# Minibinder mutations against an Actinokineospora single-stranded DNA-binding protein

A phenylalanine on a β-strand, with a methionine and several charged side chains nearby, marked the site on this target, the single-stranded DNA-binding protein of Actinokineospora. The binder was a helical miniprotein of 65 residues. All structures and effects on binding were computed, and none was measured.

Target sequence: MYETTVTLVGKVVGEIAKRRYENDTRLTRFRLMSKERRYDPEADKWVDGHTMFVSVNCWRRLGENVAVSLSRGDYVVVTGRLYHREYESENQQRLSVELDAVSVGPDLSRCATTITSRLFDDQPLAAA

Starting binder: GLTEETIDQLFSPEQKRQVIEAFRKDGEKAAREIIRKLYAELDLNDPLERKVFEEIIEVLKRMAQ

Predicted starting complex, target first:
């Protein structure tokens, strides 16, 4: 199996979109802006690194919890499977960087939060 | 910097048209205000996020030319 599993940390940017498919499968989708800061020992200072924009796909129960828990501007930690999705736009082939999320949580280095006690009463999380 | 592919991921086709039309009809200041409202969560006091905001402006401005 040649999946690429990553952990990204960043800010929720843009709209958080919900979608319901005909088979009642639910998707919550948001964009993540991940901006690297790197220490440059030559200059003895922190400098800008790379910026990534990634579309985060949160299926089923994870997605429902994301939709009621997160807002644009929130800082999050996401782990999941990274891949490219090809699509056509204005007669050109283009790529979207996608992350199928296994887990999403607030980045508590940036905020404080309250955990609700009713996340998944009697039901374990579905396999990723 | 950022690319047209990045813009496709950050803006719907309708939002893209709105911004490009503003560049063409009302000038850069008006277009920047629209983008600012669409991405209010970017912290312009953070130099890294300000750079992202300016790169978004630059790409959309080129697309409008």
């Amino acid at each position: 199996m040649y999946e690429t599993t990553v952990t990204l940390v960043g800010k929720v940017v843009g709209e958080i979109a919900k979608r319901r498919y005909e088979n009642d499968t639910r998707l919550t989708r948001f964009r993540l802006m991940s901006k690297e800061r790197r220490y440059d020992p030559e200059a003895d200072k922190w400098v800008d690194g790379h910026t990534m924009f990634v579309s985060v796909n949160c299926w089923r129960r994870l997605g429902e919890n994301v939709a009621v828990s997160l807002s644009r501007g929130d800082y999050v930690v996401v782990t999941g499977r990274l891949y490219h999705r090809e699509y056509e736009s204005e007669n050109q082939q283009r790529l979207s960087v996608e992350l199928d999320a296994v887990s999403v949580g607030p980045d508590l280095s940036r905020c404080a939060t309250t955990i609700t006690s009713r996340l998944f009463d009697d039901q374990p999380l579905a396999a990723a | 910097g950022l690319t047209e592919e990045t813009i496709d991921q950050l803006f719907s086709p309708e939002q893209k048209r709105q911004v490009i039309e503003a560049f063409r009809k009302d000038g850069e200041k008006a277009a920047r205000e629209i983008i600012r409202k669409l991405y209010a969560e970017l912290d312009l006091n953070d130099p890294l996020e300000r750079k992202v905001f300016e790169e978004i402006i630059e790409v959309l401005k080129r697309m409008a030319q």

Each mutant was made from the working design, the best one so far, and compared with it.

## Aspartate in place of Glu49, isoleucine in place of Val52

In the binder's fourth helix, Glu49 formed a salt bridge with target Lys11, hydrogen-bonded to Tyr75 and lay against Met33. Val52 touched the target's Met33 and Phe53. The double mutant was predicted to bind far less tightly. It could not be placed reliably on the target, so either the shorter acid or the larger hydrophobe might have been responsible.

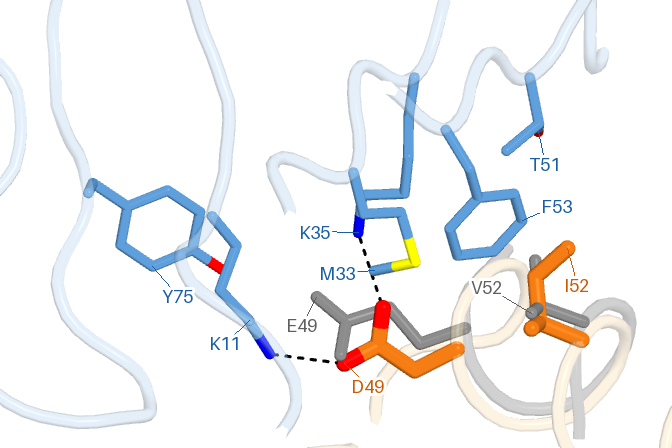
Aspartate in place of Glu49 and isoleucine in place of Val52 near target Lys11, Met33 and Phe53, with old side chains gray, new ones orange and target residues blue. Here and below, any dashes link polar atoms that lie close in one sampled model; the text follows the consensus of the predictions, so the two can differ.

## Glutamine in place of Leu48

Leu48, in the same helix, rested on target Lys35, Arg37 and Asp48. With glutamine there, the target was expected to find the binder a tighter partner, and this became the working design. The glutamine still touched Lys35 and Asp48, and added hydrogen bonds to Thr51 and the backbone of Gly49 and His50. An amide probably suited this polar patch better than a hydrocarbon.

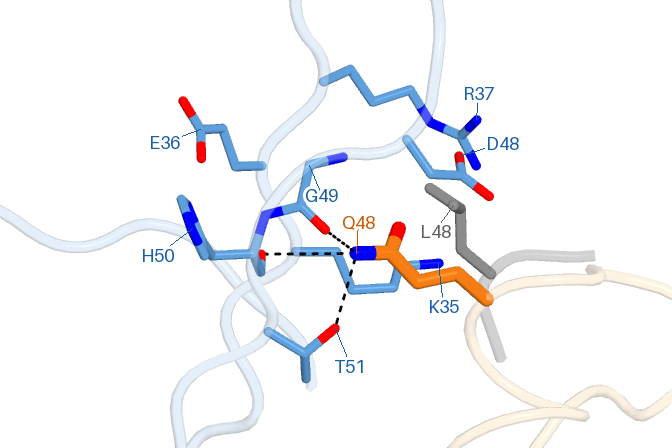
Glutamine in place of Leu48, with target Lys35, Asp48, Gly49, His50 and Thr51.

## Lysine in place of Glu41

From a binder loop, Glu41 paired with target Arg72, hydrogen-bonded to the Gly14 backbone and touched Val13 and Gly73, while its own backbone bonded to Lys11. Predicted recognition deteriorated sharply with lysine. No dependable pose emerged, but a positive charge would presumably have forfeited the salt bridge and repelled Arg72.

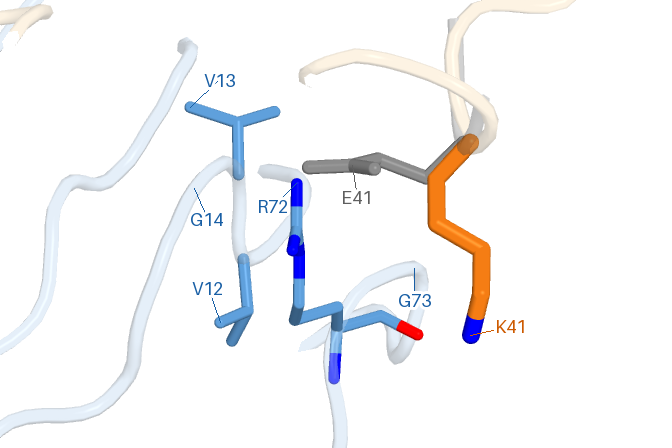
Lysine in place of Glu41, laid onto the earlier design's pose beside target Val13, Gly14 and Arg72.

## Methionine in place of Gln9

Gln9, in the binder's first helix, hydrogen-bonded to target Ser55 and, through its backbone, to Arg31. Once methionine was introduced, the modelled interaction strengthened, and the mutation was carried forward. Met9 settled against the target's Arg31, Phe53 and Val54, and binder Leu10 also reached Arg31. Covering this partly nonpolar surface was apparently worth more than the bond to Ser55.

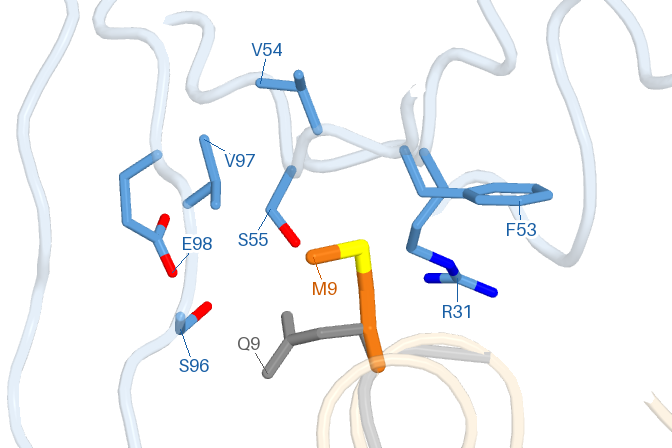
Methionine in place of Gln9, with target Arg31, Phe53, Val54 and Ser55.

## Asparagine in place of Leu42

The binder's loop residue Leu42 leaned on target Met33. The asparagine mutant was computed to bind much less tightly. Its position on the target was uncertain, though a small polar amide was likely a poor substitute for leucine against methionine.

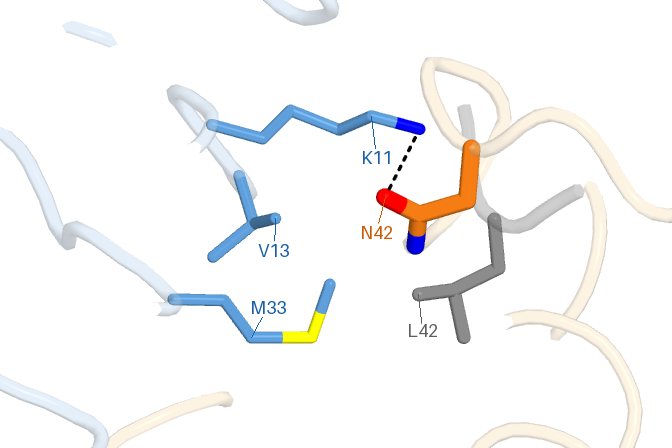
Asparagine in place of Leu42, with target Lys11, Val13 and Met33.

## Aspartates in place of Glu4 and Glu5

In the first helix, Glu4 formed a salt bridge with target Arg94 but sat near the like-charged Glu90. Glu5 lay along Arg94 and hydrogen-bonded to the Leu95 backbone. With both shortened, the binder was predicted to be an essentially unchanged partner, and the working design stayed. Asp4 only grazed Arg94, while Asp5 took over the salt bridge and kept the Leu95 bond. Loss and gain may have cancelled.

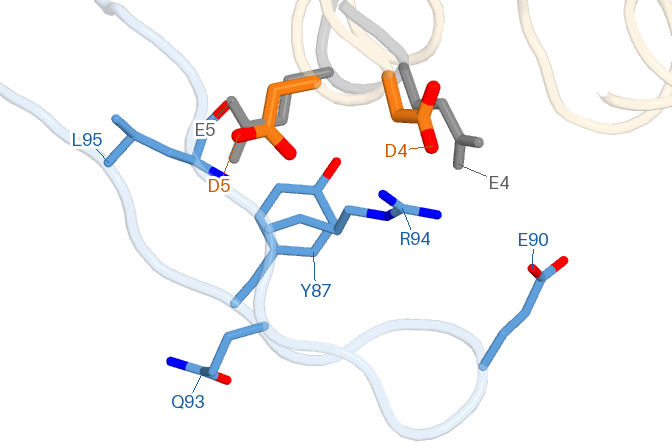
Aspartates in place of Glu4 and Glu5, with target Glu90, Arg94 and Leu95.

## Glutamine in place of Thr6

Binder Thr6, also in the first helix, sat against target Phe53. Recognition was expected to deteriorate with glutamine. The new residue hardly met the ring, and binder Asp8 lost its hydrogen bond to target Tyr87. Compact threonine, with its methyl group, probably fitted the aromatic surface better.

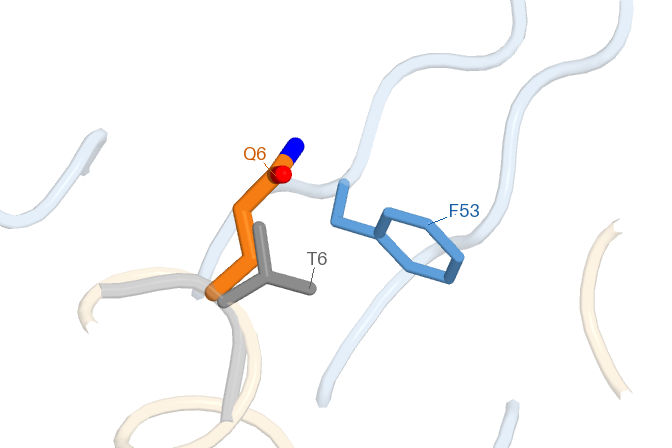
Glutamine in place of Thr6, beside target Phe53.

## Tryptophan in place of Leu10

A turn further along, Leu10 contacted target Arg31 and Phe53. Once tryptophan went in, the computed interaction weakened. Trp10 kept both partners and reached Val13 too, but binder Glu5 lost its bond to the target's Leu95 backbone. The bulky ring may have nudged the helix out of place.

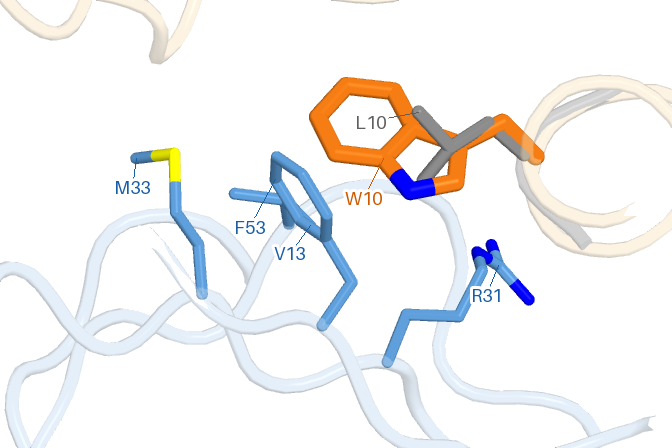
Tryptophan in place of Leu10, with target Val13, Arg31 and Phe53.

## Valine in place of Tyr39, aspartate in place of Glu49

Binder Tyr39, in a loop, covered target Val13 and Gly14. Glu49 by now formed salt bridges with target Lys11 and Lys35 and rested on Met33 and Lys35. This mutant was predicted to bind far less tightly. Val39 left its patch and merely brushed Arg72, Asp49 kept the salt bridges without the packing, and binder Val52 came off target Phe53. Lost nonpolar contact was a plausible cause, though neither mutation was tested alone.

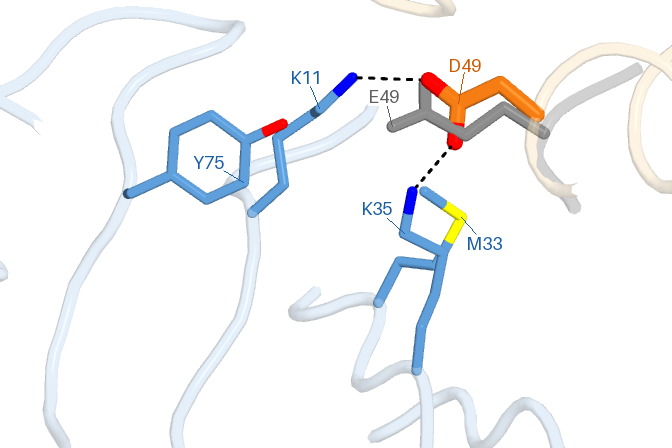
Aspartate in place of Glu49, with target Lys11, Met33 and Lys35.

## Tyrosine in place of Glu5

Binder Glu5 still lay along target Arg94 and bonded to the Leu95 backbone. Given tyrosine, the target was expected to find the binder a looser partner. Tyr5 only rested on Leu95, and binder Asp8 lost hold of target Tyr87. An acid seemed better suited than a neutral ring to this spot beside an arginine.

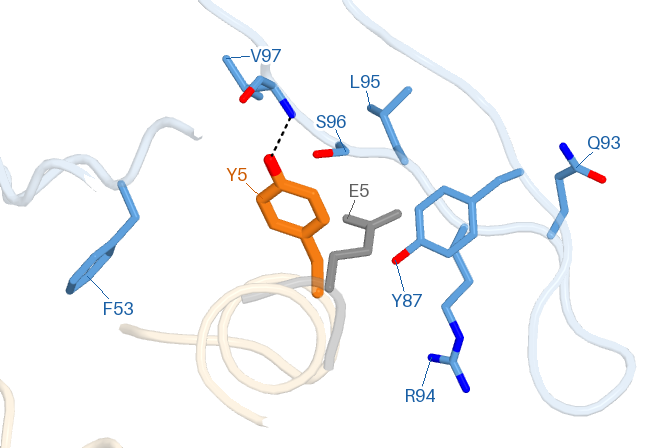
Tyrosine in place of Glu5, with target Tyr87, Arg94 and Leu95.

## Tryptophan in place of Val52

In the working design, Val52 touched target Thr51 and Phe53. Modelled recognition deteriorated badly with tryptophan. The ring lay on Met33 instead, and binder Glu49 no longer packed against target Lys35. The space beside Phe53 was probably too small for it.

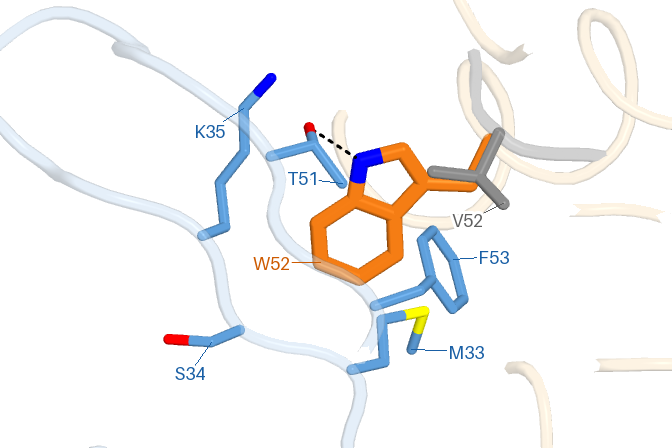
Tryptophan in place of Val52, with target Met33, Thr51 and Phe53.

## Aspartate in place of Glu5, methionine in place of Ile56

Glu5 contacted target Arg94 and Leu95, whereas Ile56, in the fourth helix, had no lasting contact with the target. Once both mutations were made, the predicted interaction strengthened, giving a new working design. Asp5 packed against Arg94 and Leu95 and formed a salt bridge with Arg94, this time alongside that of binder Glu4. Met56 made no stable contact either. The added charge pairing may have helped, but an indirect effect of Met56 could not be excluded.

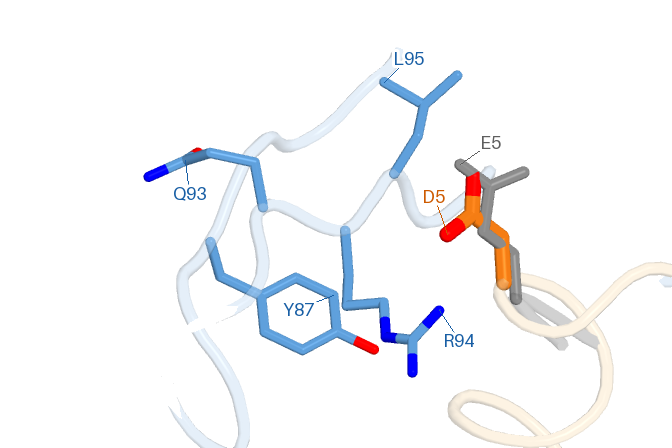
Aspartate in place of Glu5, with target Arg94 and Leu95.

## Leucine in place of Glu41, glutamate in place of Asp46

Binder Glu41 held target Arg72 and the Gly14 backbone. Asp46, another loop residue, paired with target Lys35 but lay close to the acidic Asp48. The mutant was computed to bind much less tightly. Leu41 still touched Lys11, Val13 and Arg72 but lost the salt bridge and the Gly14 bond, and Glu46 drifted out of contact. The lysine mutant had also suggested that position 41 needed its acid, although here either mutation could have contributed.

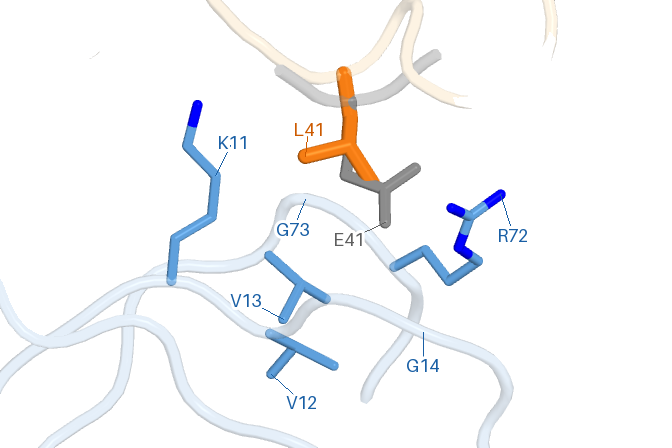
Leucine in place of Glu41, with target Lys11, Val13, Gly14 and Arg72.

## Phenylalanine in place of Leu10, glutamate in place of Leu42

The binder's Leu10 lay on target Arg31 and Phe53, and its Leu42 on Met33. With both replaced, it was predicted to be a far looser partner. No trustworthy complex was obtained. The mutations echoed the earlier ring at position 10 and polar group at 42, but their effects could not be separated.

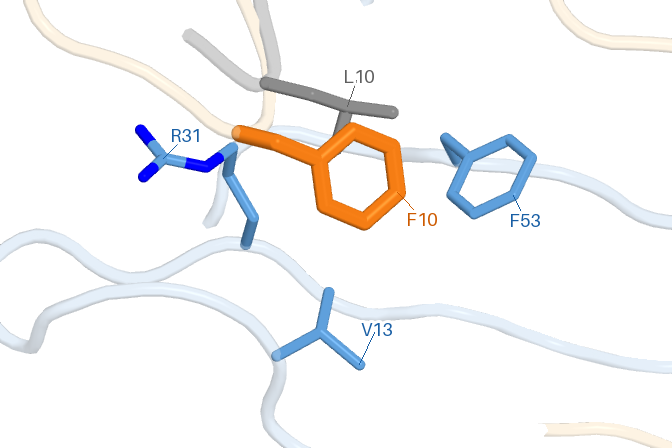
Phenylalanine in place of Leu10, with target Val13, Arg31 and Phe53.

## Glycine in place of Leu38

Leu38, in the binder's third helix, hydrogen-bonded to target Arg72 through its backbone. With glycine, recognition was expected to continue about unaltered, and leucine was retained. Gly38 made the same bond, which likely explained why the side chain mattered so little.

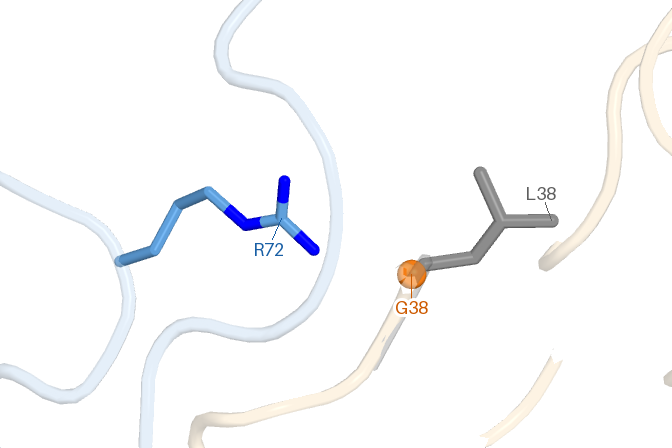
Glycine in place of Leu38, beside target Arg72.

## Methionine in place of Lys16

From the binder's second helix, Lys16 formed a salt bridge with target Glu90, despite the nearby positive charge of Arg94. Once methionine was introduced, the modelled interaction weakened greatly. Met16 found no regular partner, binder Glu4 lost its salt bridge to Arg94, and Asp5 stopped packing on Arg94 and Leu95. The lysine's charge may have steadied this whole end of the interface.

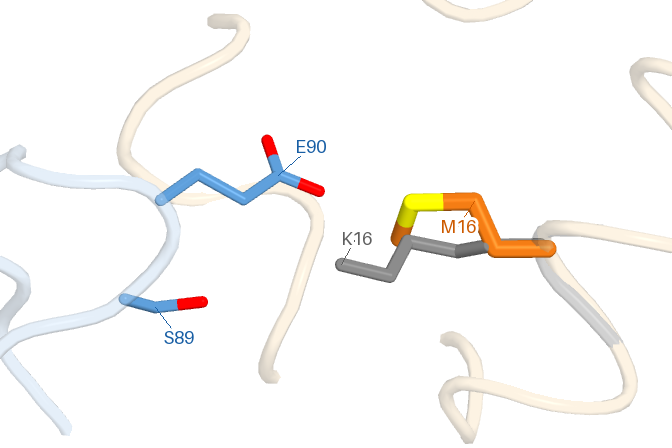
Methionine in place of Lys16, with target Ser89 and Glu90.

## The resulting design and the target's preferences

The best design carried aspartate in place of Glu5, methionine in place of Gln9 and of Ile56, and glutamine in place of Leu48. It was predicted to bind far better than the starting binder, with a confidently modelled interface.

Final binder: GLTEDTIDMLFSPEQKRQVIEAFRKDGEKAAREIIRKLYAELDLNDPQERKVFEEMIEVLKRMAQ

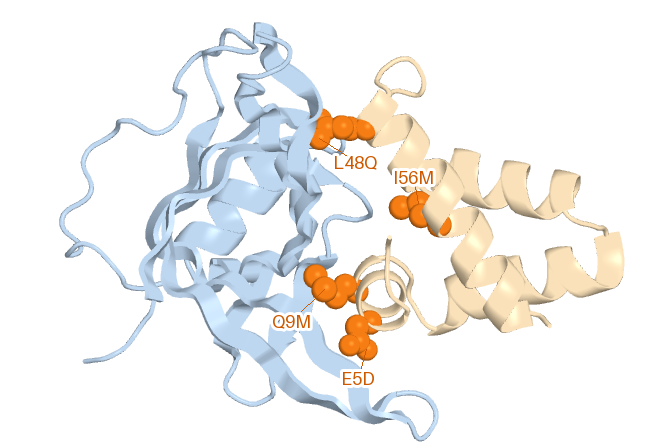
The whole final complex, with the target pale blue, the binder pale orange and side chains that differ from the start as orange spheres.

The predictions favored modest, largely nonpolar side chains at the centre: binder Thr6, Met9, Leu10 and Val52 around target Phe53, and Leu42 on Met33. Around the edge they favored complementary polar groups: acids at binder positions 4, 5 and 8 by target Arg94, Lys16 against Glu90, Glu41 against Arg72, and Gln48 bonding to the target's backbone. Tyr39 over target Val13 and Glu49 by Lys11 and Lys35 also appeared worth keeping, though they were changed only in double mutants.

The predictions disfavored large rings at binder positions 5, 10 and 52, polar residues at 42, glutamine at 6, and loss of the charge pairing at 16 or 41.